Nanobody mutations against the SCP2 sterol-binding domain-containing protein of Thermanaerothrix

The target is the SCP2 sterol-binding domain-containing protein from Thermanaerothrix: MSENPTPACFDLVAMLAQRFDPAAARGQEGEIQFFFSGAESGACYLRMTKTACTFHLGEALYPKLTLRVDCDVWKAILRGELTWEKAMMERRFLATGSFPLLAQMPRIFKFG

The starting binder was this nanobody, numbered sequentially along its chain: QVQLVESGGGLVQAGGSLRLSCAASGFSISGHAAAWYRQAPGKEREWVAAITAELGTTRYADSVKGRFTISRDNAKNTVYLQMNSLKPEDTAVYYCNVRVMYWDSDPEDYWGQGTQVTVSA

This is the structural model for those sequences.
Amino acid sequence: MSENPTPACFDLVAMLAQRFDPAAARGQEGEIQFFFSGAESGACYLRMTKTACTFHLGEALYPKLTLRVDCDVWKAILRGELTWEKAMMERRFLATGSFPLLAQMPRIFKFG
Amino acid sequence: QVQLVESGGGLVQAGGSLRLSCAASGFSISGHAAAWYRQAPGKEREWVAAITAELGTTRYADSVKGRFTISRDNAKNTVYLQMNSLKPEDTAVYYCNVRVMYWDSDPEDYWGQGTQVTVSA
């Protein structure tokens, strides 16, 4: 965990990089951008290659998918308190970019 | 109708400066990354500089670092490239690019027609 004030949601995104399943991603590459709002705000992204996923602070140039979500909503999803499918159906986050990648995230990163 | 129009090119002596502008119409550049590319005669188009959509983080090709500065003014719907300490090797047609992300389709790249920059020795 970061020693300085870093949003807890960043740590949760970094954890997803460690859970990345390249077989589930089926060779998809690119960046997934997160913009968090609410009491904890900021920007970070995941970079996927065919074999690995890494966490980065800030903003990707050409993200394949961008998610804008309240940090508390993100925590609820990862804790299992709100399913990914319900969050998508209820528009609990805003997304632009690849719809297929958005739909596959729980399988690729093992959550939900 | 979507359009990007570059301007500001011309003939300049080595060591000089030019500022390129890229004015967008038919869409807002707010929320989209922008970039400059260039193509010299007989060469492939190469990336020069880029600026991110939200935070405005800039990145540069090694050949122009410290000499060129990309910026954007979303209120004027315009992207800029300030070119200082110009060299004959910078001679090229310069193109503006904006990549637009769509929810339900692949991203689309928009390109301008280009503006000629010629740097004399």
């Amino acid at each position: 965990m970061s020693e300085n004030p870093t949003p807890a949601c960043f740590d949760l995104v970094a954890m997803l990089a460690q859970r990345f399943d390249p077989a589930a991603a089926r060779g998809q590459e690119g960046e997934i951008q997160f913009f968090f709002s609410g009491a904890e705000s900021g920007a970070c992204y995941l970079r996927m290659t065919k074999t690995a996923c890494t966490f980065h602070l800030g903003e990707a140039l050409y993200p394949k998918l961008t998610l804008r979500v309240d940090c508390d909503v993100w925590k609820a999803i990862l804790r299992g308190e709100l399913t990914w499918e319900k969050a998508m159906m209820e528009r609990r986050f805003l997304a632009t970019g690849s719809f297929p990648l958005l739909a596959q995230m729980p399988r690729i990163f093992k959550f939900g | 109708q979507v359009q990007l129009v570059e301007s500001g090119g011309g003939l300049v002596q080595a060591g000089g400066s030019l500022r390129l502008s890229c004015a967008a119409s038919g869409f807002s550049i707010s929320g989209h990354a922008a970039a400059w590319y260039r193509q010299a005669p007989g060469k492939e188009r190469e990336w020069v500089a880029a600026i991110t959509a939200e935070l405005g983080t800039t990145r540069y090709a090694d050949s122009v670092k410290g000499r060129f500065t990309i910026s954007r003014d979303n209120a004027k719907n315009t992207v800029y490239l300030q070119m200082n300490s110009l060299k004959p090797e910078d001679t090229a047609v310069y193109y503006c690019n904006v990549r637009v992300m769509y929810w339900d389709s692949d991203p689309e790249d928009y390109w301008g027609q280009g503006t000629q920059v010629t740097v004399s020795a």

All structures and effects on binding here were computed, so they are plausible estimates and not measurements.

The first trial put R59I in CDR2 and R99Y in CDR3 of the starting design, and was predicted to loosen binding greatly. The binder's Arg59 had hydrogen-bonded to the backbone of the target's Glu59, and Arg99 had rested against the target's Tyr62. The variant could not be placed reliably on the target. An isoleucine side chain cannot make that hydrogen bond, but either mutation could have been responsible.

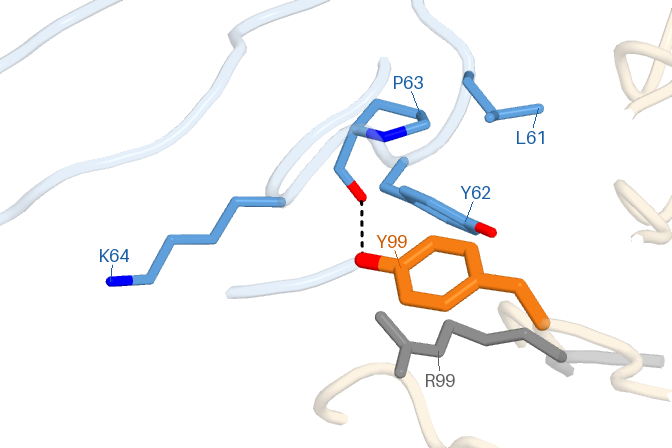
R99Y beside the target's Leu61, Tyr62, Pro63 and Lys64, with the old side chain gray, the new one orange and target residues blue. Only one of the repeated predictions is pictured each time, with dashes for its possible hydrogen bonds; the text follows the consensus of the predictions, so the two can differ.

There was reason to expect that R99H and W103F, both in CDR3, made binding stronger. His99 kept the contact with the target's Tyr62 and added a hydrogen bond to the backbone of Pro63. Trp103 had covered the target's Ala95, Thr96 and Phe99, whereas the smaller Phe103 lay against Thr96 alone. Elsewhere, the binder's Tyr37 gained a hydrogen bond to Tyr62 and its Met101 met the target's Pro63 and Leu65, although its Ala33 lost touch with Tyr62. The pair may have let CDR3 settle more closely, and both were carried forward.

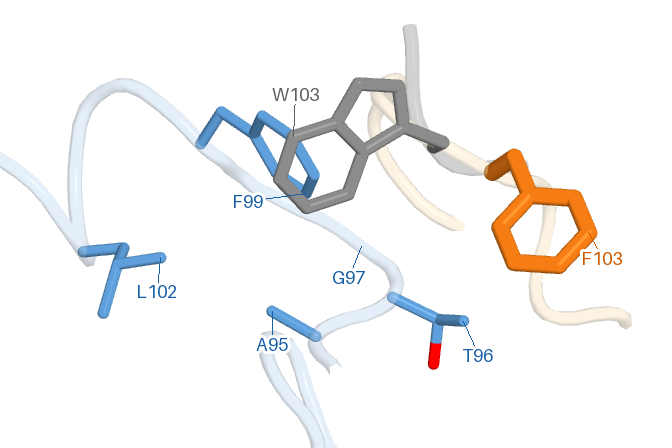
W103F with the target's Ala95, Thr96, Gly97 and Phe99.

After T52K in CDR2 and Y102F in CDR3, the predicted affinity was far lower than that of the best design so far. Thr52 had hydrogen-bonded to the target's Glu59 and lain against it, while Tyr102 had paired backbone to backbone with the target's Gly97. No dependable complex emerged. Phenylalanine could in principle keep a backbone bond, so suspicion fell on fitting a long lysine into a threonine's space, though neither mutation was tested alone.

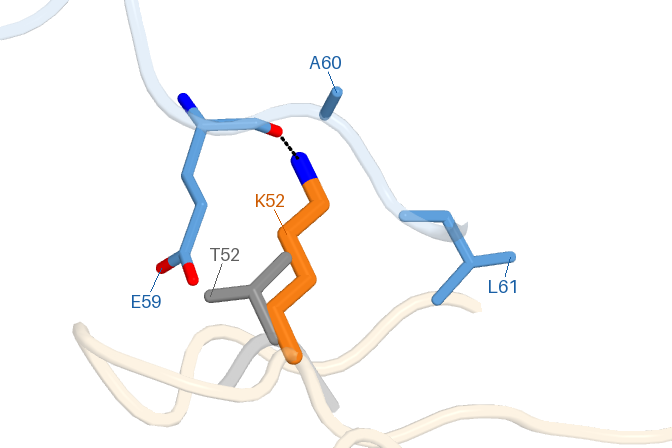
T52K next to the target's Glu59, Ala60 and Leu61.

Engineered into the best design so far, F103M was predicted to leave binding about the same. The phenylalanine had rested on the target's Thr96, and the methionine only grazed it, which suggested that this contact contributed little. Phe103 was retained.

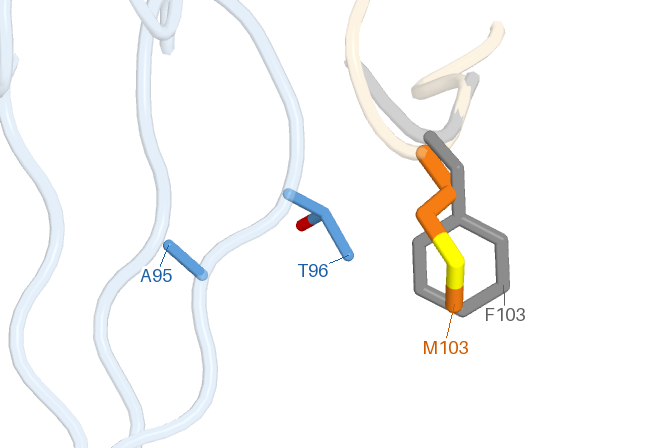
F103M near the target's Ala95 and Thr96.

The CDR3 mutation D104F was expected to make binding weaker. Asp104 had lain against the target's Phe99. The new ring reached both Phe99 and Met88, and the binder's Phe103 also met Met88. An aromatic ring would seem to suit these hydrophobic helix residues, so the contacts did not explain the loss.

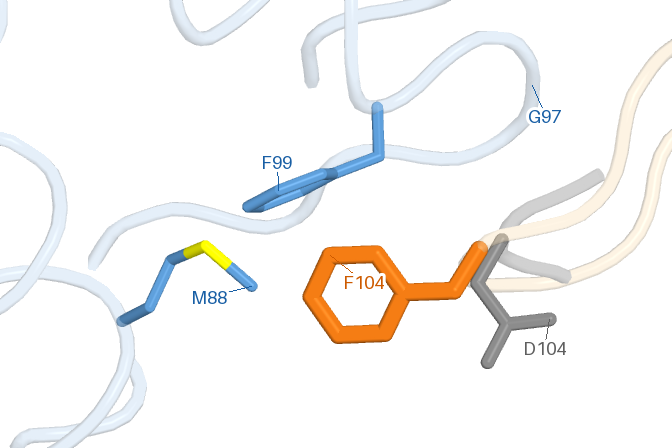
D104F with the target's Met88, Gly97 and Phe99.

With A50L in CDR2, the modelled affinity fell sharply. Ala50 had sat against the target's Leu61, and with leucine there the binding position became uncertain. Since this was the only change, the likely explanation was that Leu61 left room for a methyl group but not for a larger, branched side chain.

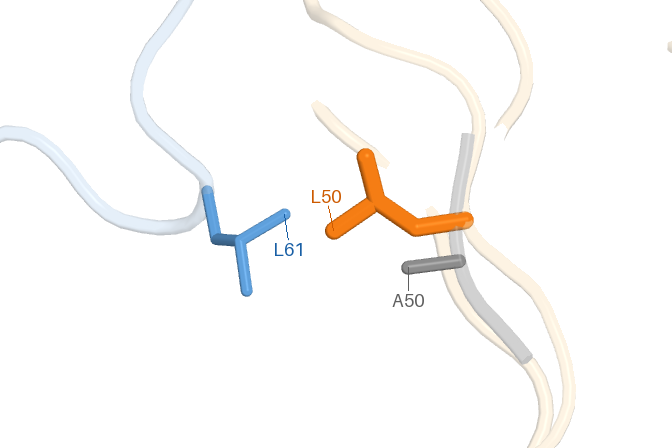
A50L facing the target's Leu61.

Introduced together, L55D in CDR2 and D104L in CDR3 were predicted to loosen binding severely. Leu55 had touched the target's Phe35 and Glu59 and hydrogen-bonded to Glu59 through its backbone, while Asp104 had touched the target's Phe99. The variant had no trustworthy bound structure. Aspartate at 55 would remove a hydrophobic contact and bring a negative charge near Glu59, but the leucine at 104 could also have contributed.

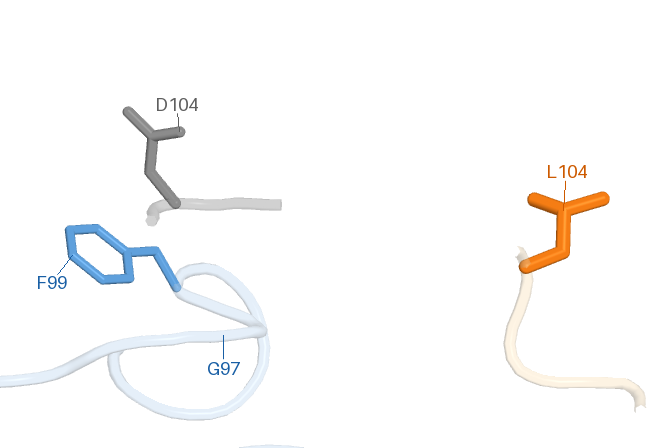
D104L, laid onto the earlier design's pose, near the target's Gly97 and Phe99.

There were grounds to expect stronger binding from D104R. Like the aspartate before it, Arg104 lay against the target's Phe99, and the binder's Asp106 now gained a hydrogen bond to the target's Ser98. Arginine can rest on an aromatic ring while keeping its charged tip in water, which may have suited this spot better than aspartate or a purely hydrophobic side chain. The mutation was carried forward.

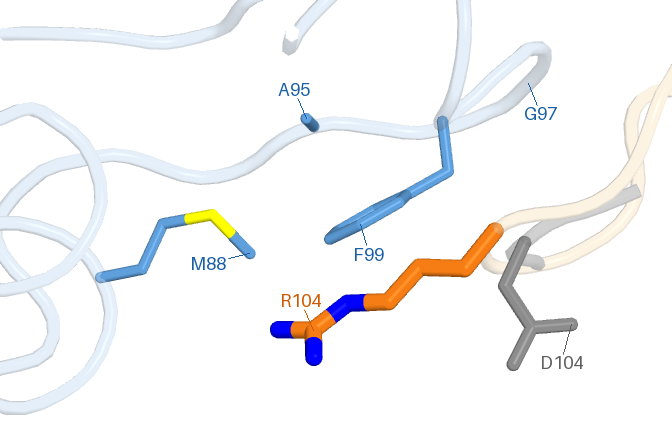
D104R with the target's Met88, Ala95, Gly97 and Phe99.

After L55D and F103L, the computed affinity was much lower, and the binder had no well-defined place on the target. Leu55 had again been in contact with the target's Phe35 and Glu59, whereas Phe103 had only brushed Ala95 and Thr96. Because position 103 had tolerated methionine and L55D had now appeared in two large losses, the aspartate was the likelier cause.

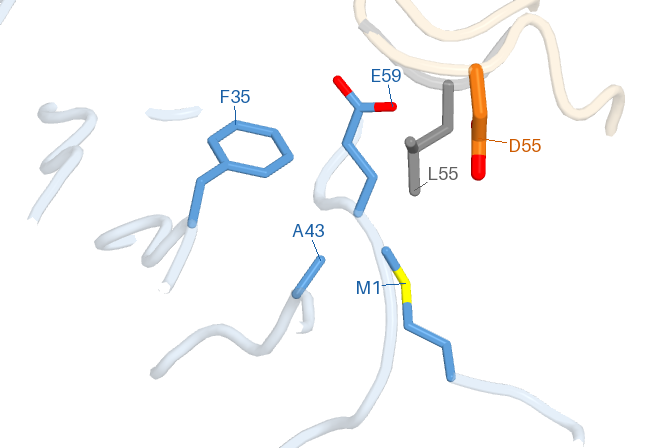
L55D, laid onto the earlier design's pose, near the target's Phe35, Ala43 and Glu59.

Added to the best design so far, A33S in CDR1 and E54H in CDR2 were predicted to tighten binding. Ser33 kept alanine's contact with the target's Leu61 and added a hydrogen bond to its backbone. His54 gave up the glutamate's salt bridge to the target's Arg68, but kept the contact with Phe35 and the backbone hydrogen bond to Glu59, and now also lay against Glu59. The binder's Arg59 and His99 gained contacts with the target's Leu61 and Pro63, respectively. The new hydrogen bond and the removal of a negative charge near Glu59 could each have helped, and both mutations were carried forward.

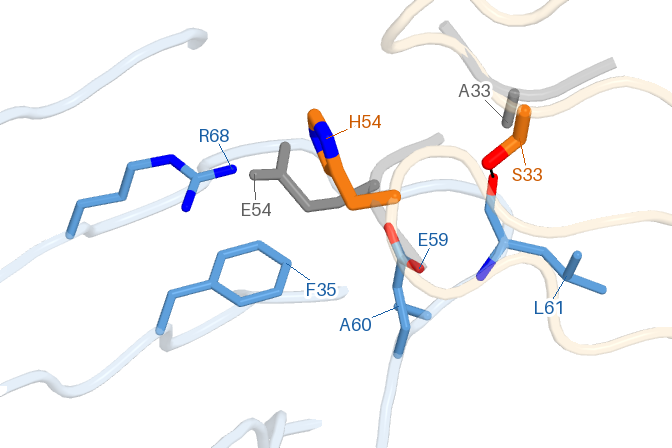
E54H and A33S with the target's Phe35, Glu59, Ala60, Leu61 and Arg68.

The pair S33G in CDR1 and D106N in CDR3 was expected to make binding far weaker. Ser33 had held the target's Leu61 through close contact and a hydrogen bond, and Asp106 had hydrogen-bonded to the target's Ser98. The modelled complex was unreliable. Glycine removed the side chain at one site and asparagine the charge at the other, and their effects could not be separated.

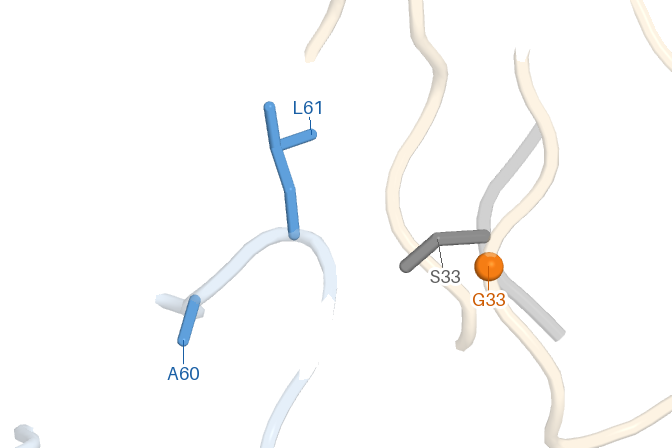
S33G beside the target's Ala60 and Leu61.

Following M101W in CDR3, the predicted affinity was much lower. Met101 had fitted among the target's Pro63, Leu65 and Thr96, and the tryptophan variant found no convincing way to dock. A bulky, rigid indole probably could not fit where a slim, flexible methionine had.

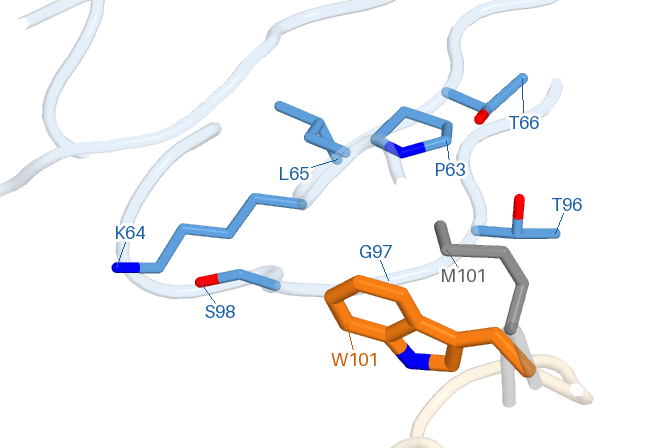
M101W among the target's Pro63, Lys64, Leu65 and Thr96.

Placed in CDR3 of the best design so far, D109N was predicted to preserve binding. Aspartate and asparagine alike made only glancing contact with the target's Tyr62, so charge at this peripheral position seemed to matter little. The mutation was not kept.

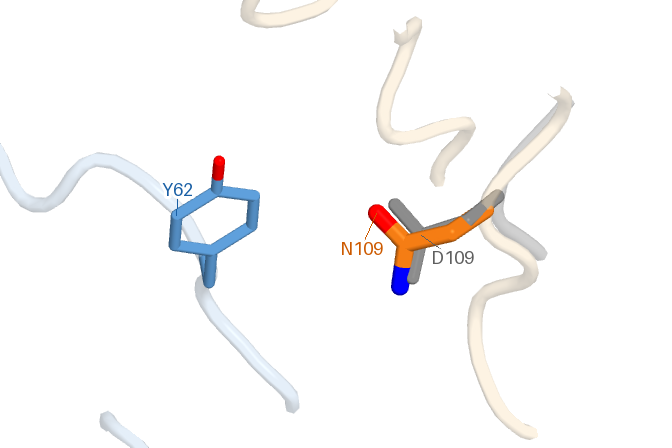
D109N near the target's Tyr62.

There was reason to expect that T52S and G56M, both in CDR2, made binding weaker. Ser52 kept threonine's hydrogen bond and contact with the target's Glu59 but no longer touched Leu61. Met56, like the glycine, scarcely reached Glu59, and the binder's His99 lost its packing against the target's Pro63. The missing threonine methyl group was a plausible cause, though replacing glycine may also have strained the loop.

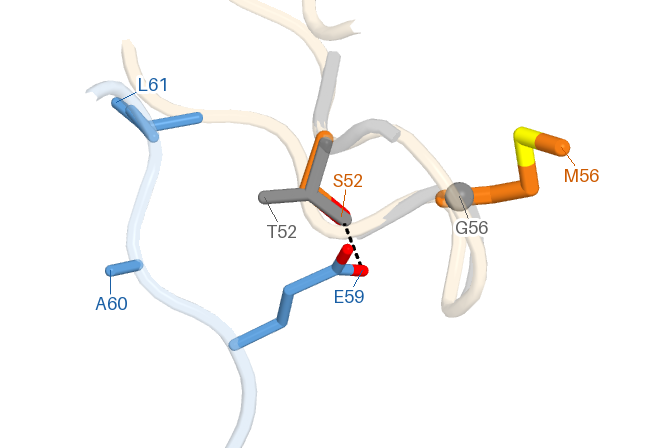
T52S and G56M with the target's Glu59, Ala60 and Leu61.

After N97V, at the base of CDR3, the modelled affinity was lower. Asn97 had hydrogen-bonded to the target's Tyr62, whereas valine made no lasting contact with the target. The binder's Ser33 and His99 also lost their packing against the target's Leu61 and Pro63, suggesting that the asparagine had helped seat the binder along this loop.

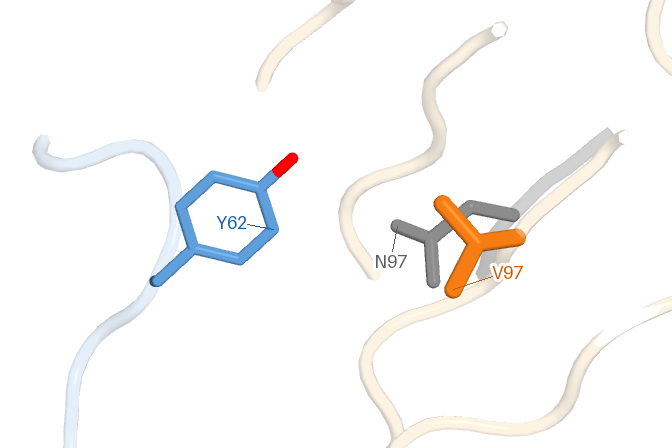
N97V beside the target's Tyr62.

Engineered into CDR3, D106P and P107V were predicted to loosen binding greatly. Asp106 had hydrogen-bonded to the target's Ser98, and Pro107 had rested on the target's Lys64. No credible bound arrangement was found. Shifting the proline by one position removed the hydrogen-bonding side chain and probably reshaped the loop as well.

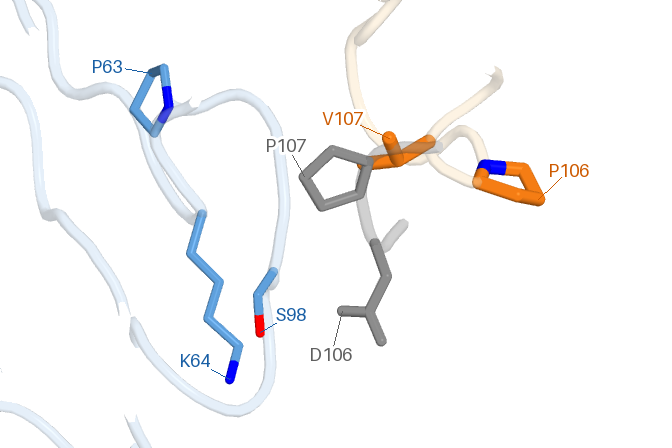
P107V and D106P with the target's Pro63, Lys64 and Ser98.

The best design overall carried A33S, E54H, R99H, W103F and D104R. It was predicted to bind far better than the start, although its modelled interface was only moderately certain. Its sequence was: QVQLVESGGGLVQAGGSLRLSCAASGFSISGHSAAWYRQAPGKEREWVAAITAHLGTTRYADSVKGRFTISRDNAKNTVYLQMNSLKPEDTAVYYCNVHVMYFRSDPEDYWGQGTQVTVSA

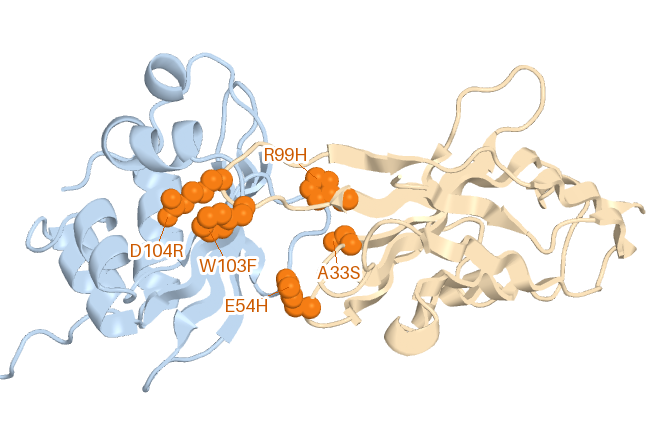
The whole final complex, with the target pale blue, the binder pale orange and the side chains that differ from the start as orange spheres.

The predictions favored a close, largely polar grip on the target's loop from Glu59 to Lys64. Around Glu59 and Leu61, that meant a small hydrogen-bonding residue at binder position 33, alanine at 50 and threonine at 52. The backbone of binder residues 53 to 55 bonded to Glu59, with histidine at 54 and leucine at 55 in the best design, and the binder's Arg59 bonded to the Glu59 backbone despite lying near the target's like-charged Arg47. Further along, the target's Tyr62 and Pro63 were served by hydrogen-bonding side chains at the binder's Tyr37, Asn97 and His99.

The rest of CDR3 held the target's stretch from Thr96 to Phe99. Here the predictions favored a flexible hydrophobic residue at binder position 101, backbone pairing of 102 and 105 with the target's Gly97, arginine at 104 against Phe99, and keeping Asp106 and Pro107 against the target's Ser98 and Lys64. Positions 103 and 109 each tolerated a conservative change. The clearest things to avoid were extra bulk at 50 or 101, valine at 97 and phenylalanine at 104. Aspartate at 55, lysine or serine at 52, and replacements at 59, 106 or 107 also looked unfavorable, though these were only tried alongside other mutations.